A nanobody against a bacterial glutathione peroxidase

The starting design was a nanobody resting mainly on the surface loops of its target, a bacterial glutathione peroxidase.

Target sequence: MTIAEIDLLLIDGTQGALALTDSKVTLVVNVASQCGLTPQYEGLVRLHDTYLEKGLVVLGVPCNQFMAQEPGSHEEIATFCSNNYGVDFPMTEKIEVNGEGRHALYEALTPVADSEGHSGDIRWNFEKFLIGRDGAVIGRFSPTVEPGDEAIISAIEAALIA

Starting nanobody: QVQLQESGGGLEQPGGSLRLSCATSGVGFTYIDVGWYRQAPGKQRELVATFSSGGYTYYADFVEGRFTISRDNAKNTVYLQMNGLRPEDTAVYYCHAVVMDRRTSGVYQYWGQGTQVTVSS

Computed backbone of the complex, before any changes:
Amino acid sequence: MTIAEIDLLLIDGTQGALALTDSKVTLVVNVASQCGLTPQYEGLVRLHDTYLEKGLVVLGVPCNQFMAQEPGSHEEIATFCSNNYGVDFPMTEKIEVNGEGRHALYEALTPVADSEGHSGDIRWNFEKFLIGRDGAVIGRFSPTVEPGDEAIISAIEAALIA
Amino acid sequence: QVQLQESGGGLEQPGGSLRLSCATSGVGFTYIDVGWYRQAPGKQRELVATFSSGGYTYYADFVEGRFTISRDNAKNTVYLQMNGLRPEDTAVYYCHAVVMDRRTSGVYQYWGQGTQVTVSS
Repeated sequence: MTIAEIDLLLIDGTQGALALTDSKVTLVVNVASQCGLTPQYEGLVRLHDTYLEKGLVVLGVPCNQFMAQEPGSHEEIATFCSNNYGVDFPMTEKIEVNGEGRHALYEALTPVADSEGHSGDIRWNFEKFLIGRDGAVIGRFSPTVEPGDEAIISAIEAALIA
Repeated sequence: QVQLQESGGGLEQPGGSLRLSCATSGVGFTYIDVGWYRQAPGKQRELVATFSSGGYTYYADFVEGRFTISRDNAKNTVYLQMNGLRPEDTAVYYCHAVVMDRRTSGVYQYWGQGTQVTVSS
């Protein structure tokens, strides 16, 4: 079963959030509206805009597990993202990324280690995973690695060429 | 190295007040998300209130307006003002900090040792 085949709703309730990733390079990011890292949305929008026509999808995954920093409804989250950051990439329904209720997407993502050797549980809001066009999880980045960091840019560009 | 030290717990009557303090050393609060959690015997640890580095606050539903989280950046201290105490508020209260150090690109999590709050009936 590939990541694209995993069931997950878009934030508006429509099905197939992960089907959008089929044959795309995808940057999956668990997100929150009330975090000190929330300004990273600016850089995520720039990545989406810059690489969309080359085959990148940025996928925002709301999660309330980190100090309840995403407490709002799906409508409130979508409105916040649009109004404050002009988010134009897909957002999913709110899910759990750690623990017993962990969504199947994050069961598939979390075995992969980042360059510092961290694998397993998501550390905080804005942890990032890069998925290649074939559905392989090819990169993992700490919450503090900014979307514009050369490590992320280089990984995206390499994945787009492959 | 960041350390968290809770204080201000104790025994109180129903309807009474306590102020919990969480003093940090090593970093300023402009880089720290801080939360108060509690754990009663035989129960899971649960979130009480948070103060994000971005200035947002959150309160669990059971707080019902009785508690206020605040911080004093000059003293590197976060407070939980607890008013209208009830017997069900009896628990060990823990300070939890997440330090997001953009200069080191690190995300570090710390827990205090806890301070006991007991509300008699």

Residues are numbered sequentially along each chain, without an antibody numbering scheme. The nanobody surrounded target Met67 with Asp33 from CDR1, Leu47 from the framework, Thr50 from CDR2 and His96 from CDR3. Further along CDR2, Tyr56 and Tyr58 lay against target Gln34, Ala68 and Pro71, while CDR3 covered target Leu37, Trp124, Pro143 and Thr144.

Every structure and every effect on binding here was computed, with nothing measured. Each mutant carried substitutions in the nanobody and was compared with the baseline, the best design up to that point.

The first mutant, Asp33Val with Tyr58Phe and Ser105Asn, ranked far worse than the start. It could not be placed reliably on the target. Asp33 had donated or accepted a hydrogen bond with target Gln69, which a valine side chain cannot do, but any of the substitutions could have been responsible.

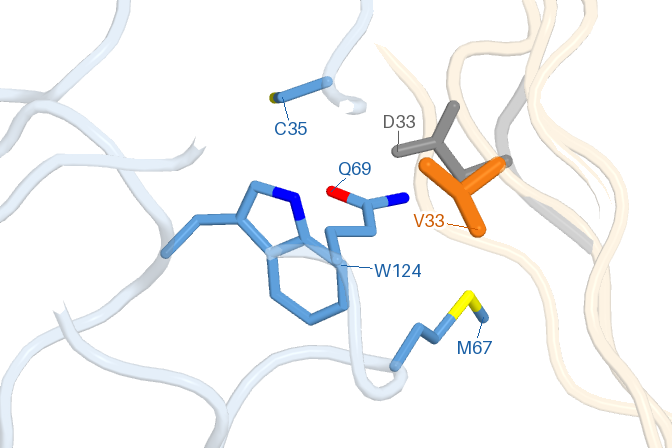
Asp33Val laid onto the baseline pose near target Met67, Gln69 and Trp124, with the old side chain gray, the new one orange and target residues blue. Dashes in these pictures mark polar contacts in a single prediction; the text follows the consensus of the predictions, so the two can differ.

Tyr58Phe with Val98Tyr was predicted to be tolerated, ranking about level, and the baseline stayed. Phe58 still lay against target Ala68 and Pro71, suggesting that the ring mattered more than its hydroxyl. Tyr98 kept target Trp124 and reached target Met67, while nanobody Leu47 lost that methionine.

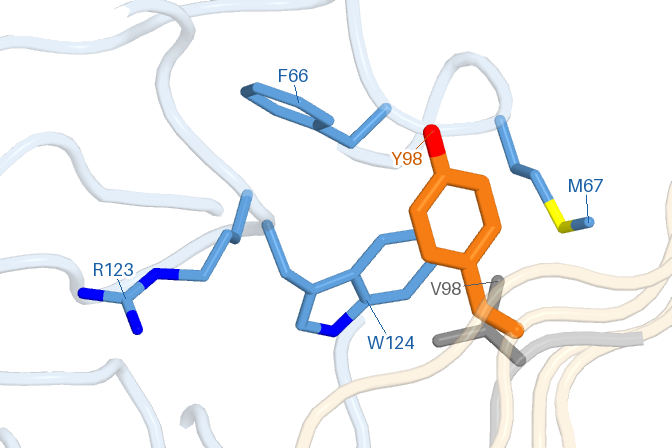
Val98Tyr beside target Met67 and Trp124.

Ser53Val, Tyr56Met and Ser105Thr together scored far below the baseline. Val53 settled against target Gly36, Met56 touched target Gln34 and Cys35, and the backbone hydrogen bond from position 105 moved from target Thr144 to Ser142. Nothing in these contacts accounted for so large a drop.

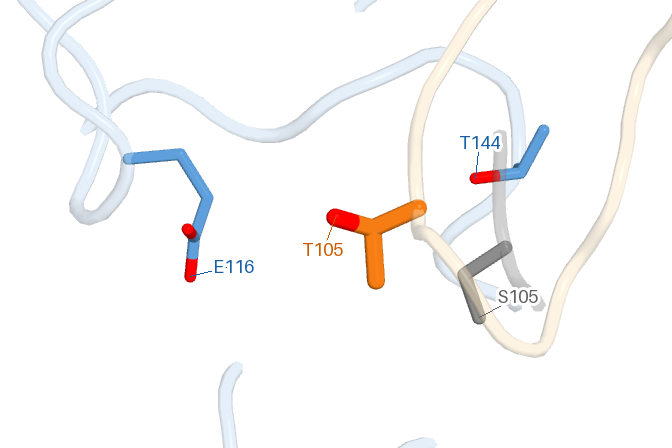
Ser105Thr near target Glu116 and Thr144.

Asp33Pro, Tyr58Phe and Val98Gln were jointly predicted to impair binding. Pro33 stayed against target Met67 but gave up the hydrogen bond to target Gln69. Gln98 put a polar amide where valine had met target Trp124, possibly a poorer match for that ring.

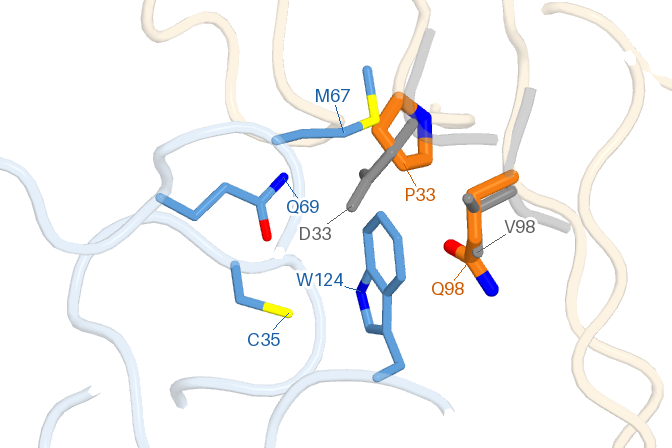
Asp33Pro and Val98Gln with target Met67, Gln69 and Trp124.

A mutant combining Asp33Tyr, Thr50Leu and Gln109Val ranked far worse. No dependable binding pose emerged. Asp33 and Thr50 had both bordered target Met67, so enlarging them together may have crowded it.

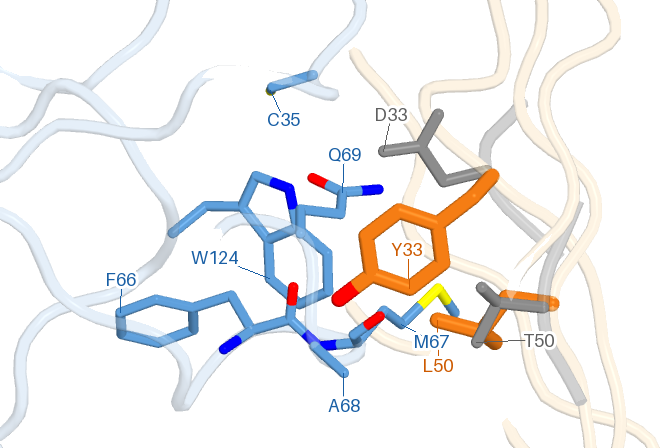
Asp33Tyr and Thr50Leu laid onto the baseline pose around target Met67, Ala68 and Gln69.

Thr50Ile with Tyr58Thr scored below the baseline. The nanobody shifted, Ile50 left target Met67 for Gly36, and Thr58 no longer covered target Ala68 and Pro71. Nanobody Asp33 and Leu47 also lost the methionine, and new contacts from nanobody Ile32 and Tyr37 apparently did not compensate.

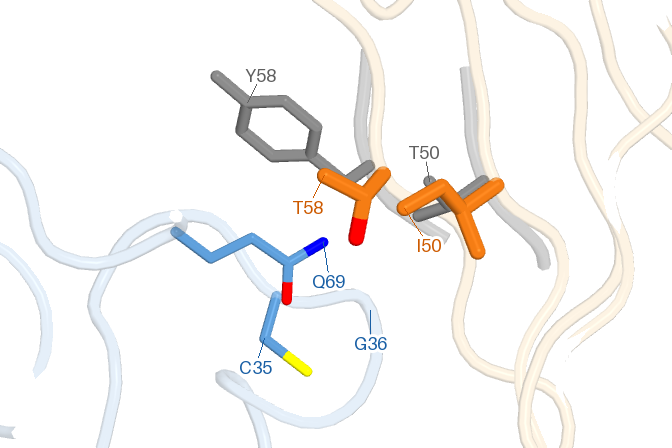
Tyr58Thr and Thr50Ile near target Cys35, Gly36 and Gln69, with the old nanobody laid onto the new pose.

Thr50Leu with Ser105Arg was predicted to diminish binding sharply. The pose moved again: Leu50 came off target Met67, and Arg105 only grazed its surroundings, without the backbone hydrogen bond to target Thr144. Nanobody Met100 also parted from target Leu37.

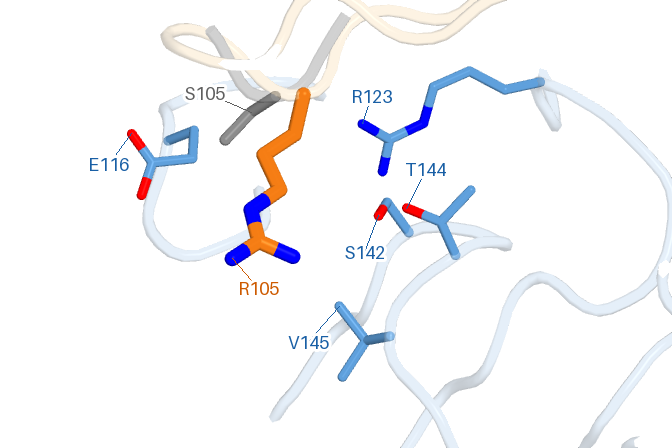
Ser105Arg near target Glu116, Arg123 and Thr144, with the old nanobody laid onto the new pose.

Asp33Ser with Arg102Tyr ranked worse. Ser33 kept the hydrogen bond to target Gln69 but traded packing on target Met67 for Trp124. Tyr102 leaned on target Thr144, at the cost of a positive charge near target Glu146. Either loss might have mattered.

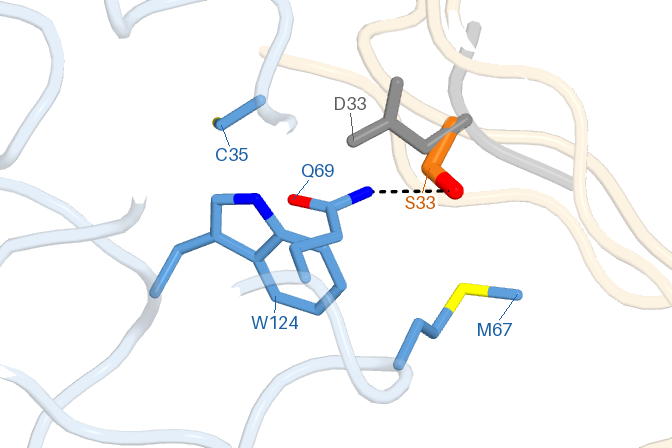
Asp33Ser among target Met67, Gln69 and Trp124.

Asp33Pro, Met100Leu and Gln109Glu were together predicted to improve binding, and this mutant became the baseline. Pro33 could not hydrogen bond to target Gln69, but its ring touched both Met67 and Trp124. Leu100 retained the hydrophobic contacts with target Leu37 and Trp124 and added Thr144. Glu109 only brushed target Arg123, though their opposite charges may have helped. Since Pro33 had also appeared in a lower-ranked mutant, it could not simply be given the credit.

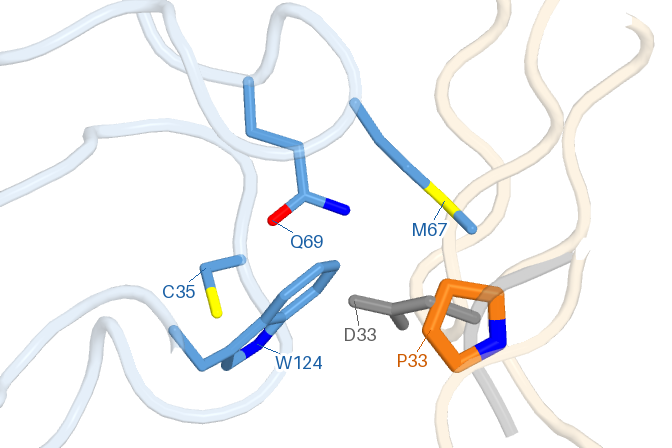
Asp33Pro among target Met67, Gln69 and Trp124.

Gly35Ser with Thr50Trp scored far below this new baseline. Its position on the target was uncertain. In the baseline, Thr50 both packed against target Met67 and hydrogen bonded to its backbone, with nanobody Gly35 close by. A tryptophan there, joined by a new side chain at 35, probably needed more room than was available.

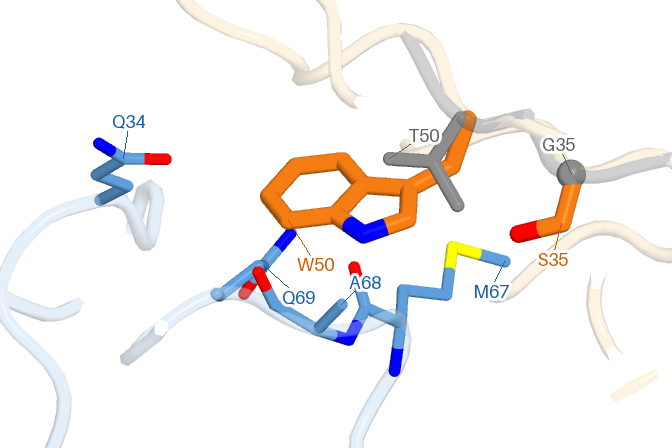
Thr50Trp and Gly35Ser laid onto the baseline pose near target Gln34, Met67 and Gln69.

Ala97Phe with Asp101His, both in CDR3, was predicted to be damaging. Phe97 lost alanine's faint touch on target Met67, and His101 skimmed target Thr144 much as aspartate had. Such marginal contacts left the decline unexplained.

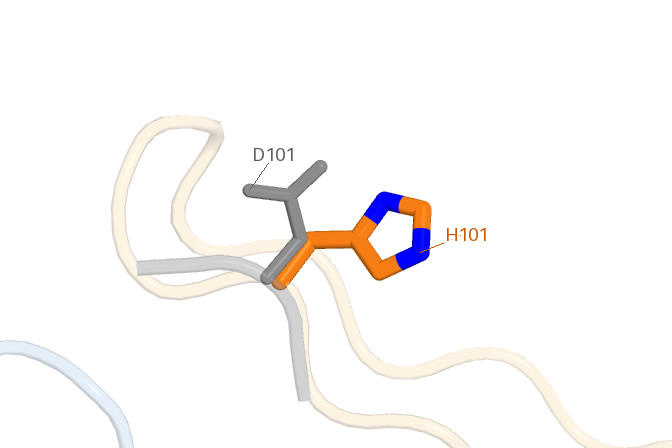
Asp101His, with no target residue close enough to be drawn.

Leu100Lys with Glu109Tyr ranked far worse. The prediction found no convincing placement. Lysine brought a charge to the position that had covered target Leu37 and Trp124, a likely mismatch, while tyrosine removed the acid near target Arg123.

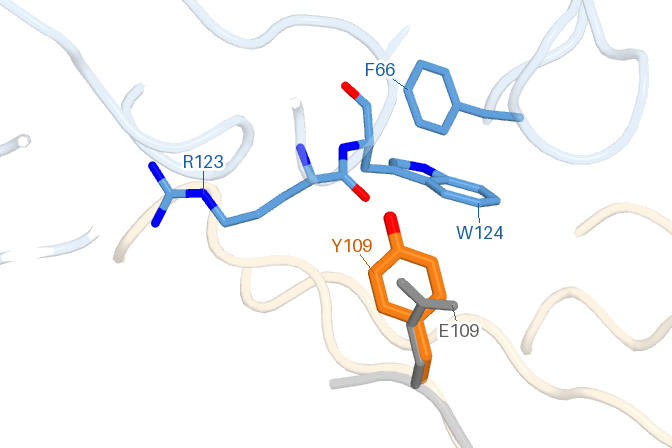
Glu109Tyr laid onto the baseline pose near target Arg123 and Trp124.

Val98Ala, Leu100Ser and Arg102Phe were collectively predicted to impair binding severely. This mutant also lacked a trustworthy pose. It shrank two hydrophobic side chains that had lain against target Trp124 and removed the arginine that, in this baseline, formed a salt bridge with target Glu146. CDR3 plausibly had too little left to hold on with.

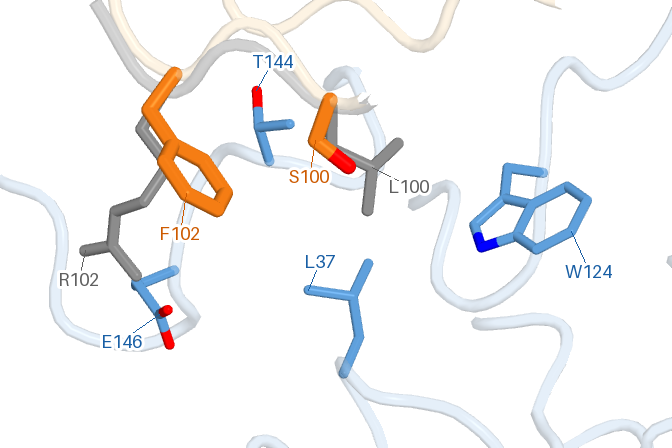
Arg102Phe and Leu100Ser laid onto the baseline pose near target Leu37, Trp124 and Glu146.

Gly54Ala with Ser105Gly scored above the baseline and replaced it. Ala54 came lightly against target Gln34, Cys35 and Gly36, where glycine had made no lasting contact. The backbone hydrogen bond at 105 switched from target Ser142 to Arg123. Elsewhere, nanobody Ser52 gained a hydrogen bond to the backbone of target Gln34 and packing on Gln69, and nanobody Arg102 settled onto target Thr144. Glycine's flexibility may have let CDR3 sit more comfortably, although neither substitution was tested alone.

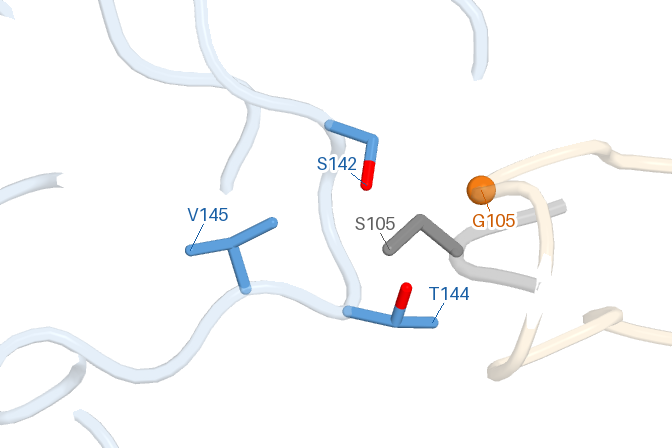
Ser105Gly beside target Ser142, Thr144 and Val145.

Tyr31Lys with Pro33Asp was predicted to boost binding and was carried forward as the baseline. The returning Asp33 recovered its hydrogen bond to target Gln69 while keeping proline's contacts with Met67 and Trp124. Nanobody Gly105 gained a backbone hydrogen bond to target Ser142, and nanobody Ser53 lost one to the backbone of target Gly36. Position 31 had no steady target contact before or after, making aspartate the likelier contributor, though an indirect effect of lysine remained possible.

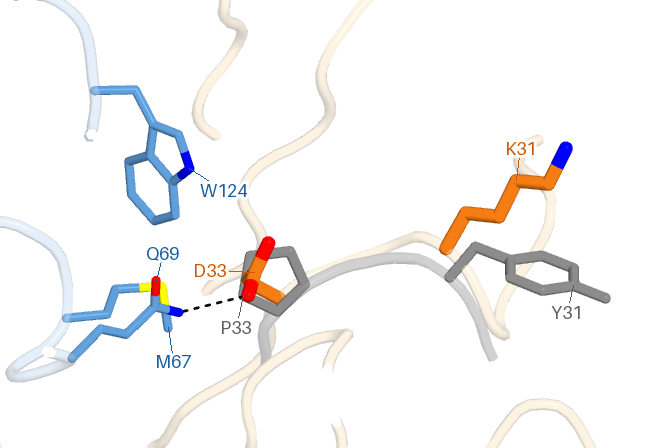
Pro33Asp and Tyr31Lys, shown with target Met67, Gln69 and Trp124.

Asp33Val with Val98Phe ranked far worse. Both new side chains still touched target Met67 and Trp124, but the hydrogen bond to target Gln69 disappeared. Nanobody Ser52 also came away from Gln69, and Leu47 from Met67, suggesting a looser fit around this target loop.

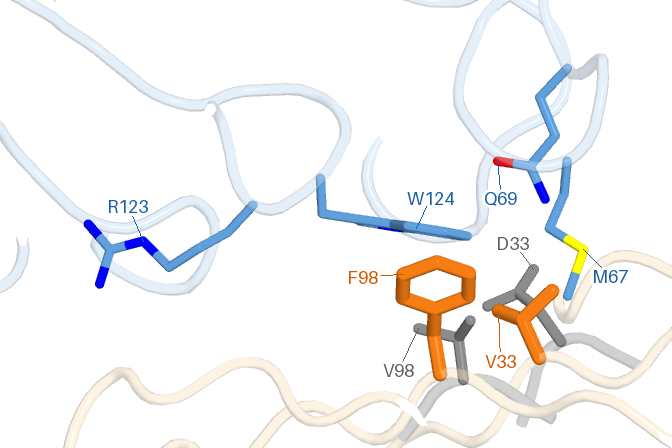
Asp33Val and Val98Phe with target Met67, Gln69 and Trp124.

Asp33Val with Arg102Asn scored far below the baseline. The same losses appeared around target Met67 and Gln69, pointing to the shared valine. In addition, the short, neutral Asn102 gave up the salt bridge to target Glu146 and hardly reached Thr144, and nanobody Gly105 lost its bond to target Ser142.

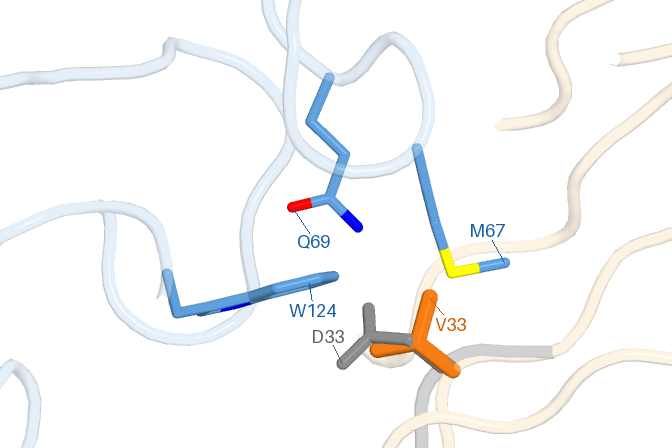
Asp33Val among target Met67, Gln69 and Trp124.

Asp33Tyr with Thr50Val was predicted to be highly damaging. Tyr33 spread across target Cys35, Met67, Gln69 and Trp124 and hydrogen bonded to the backbone of Gly36, but no longer to Gln69. Val50, similar to threonine in shape but lacking its hydroxyl, lost the hydrogen bond to the backbone of target Met67. The nanobody's Leu47 and Ser52 contacts slipped again. Broader contact at 33 apparently could not offset these losses.

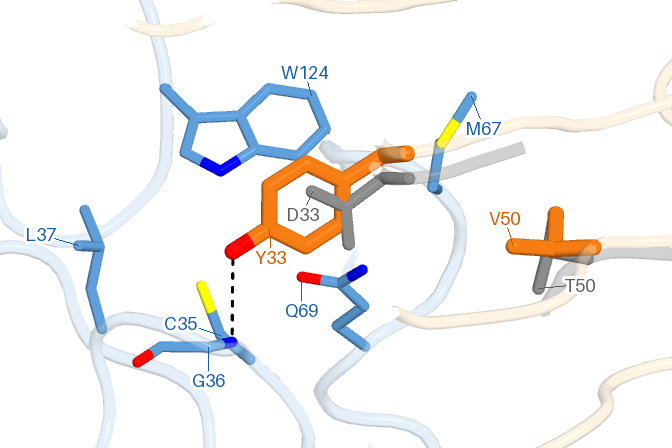
Asp33Tyr and Thr50Val with target Gly36, Met67, Gln69 and Trp124.

The best design overall was therefore the mutant that introduced Lys31 and restored Asp33. It ranked far better than the start and had a confidently predicted interface, carrying Tyr31Lys, Gly54Ala, Met100Leu, Ser105Gly and Gln109Glu.

Final nanobody: QVQLQESGGGLEQPGGSLRLSCATSGVGFTKIDVGWYRQAPGKQRELVATFSSAGYTYYADFVEGRFTISRDNAKNTVYLQMNGLRPEDTAVYYCHAVVLDRRTGGVYEYWGQGTQVTVSS

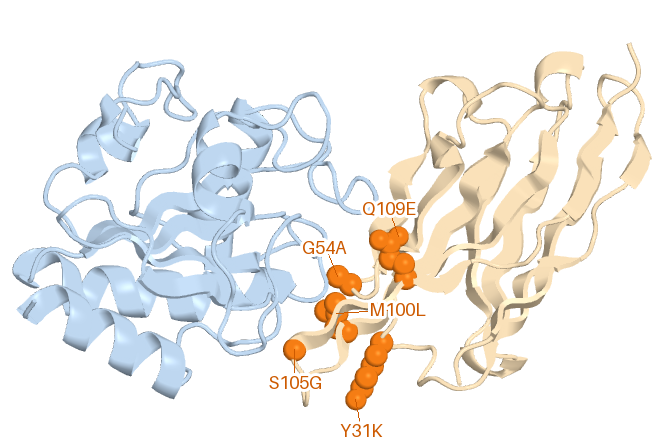
The final complex, with the target pale blue, the nanobody pale orange and side chains that differ from the start as orange spheres.

The predictions favored a binder that enclosed target Met67 with Asp33, Leu47, Thr50, His96 and Val98 while hydrogen bonding to the same loop. Aspartate at 33 suited target Gln69, though proline was workable in one combination, and threonine at 50 suited the Met67 backbone. Nearby, binder Ser52 and Tyr56 held target Gln34, and an aromatic ring at 58 covered target Ala68 and Pro71. In CDR3, the favored arrangement was hydrophobic Val98, Leu100 and Val107 around target Trp124, arginine at 102 for target Glu146, and glycine at 105 bonding through its backbone to target Ser142.

The predictions argued against valine or tyrosine at 33, hydrophobic replacements for Thr50, lysine or serine at 100, and removal of Arg102. Because these substitutions always came with others, each remained a caution drawn from combinations, with no single effect isolated.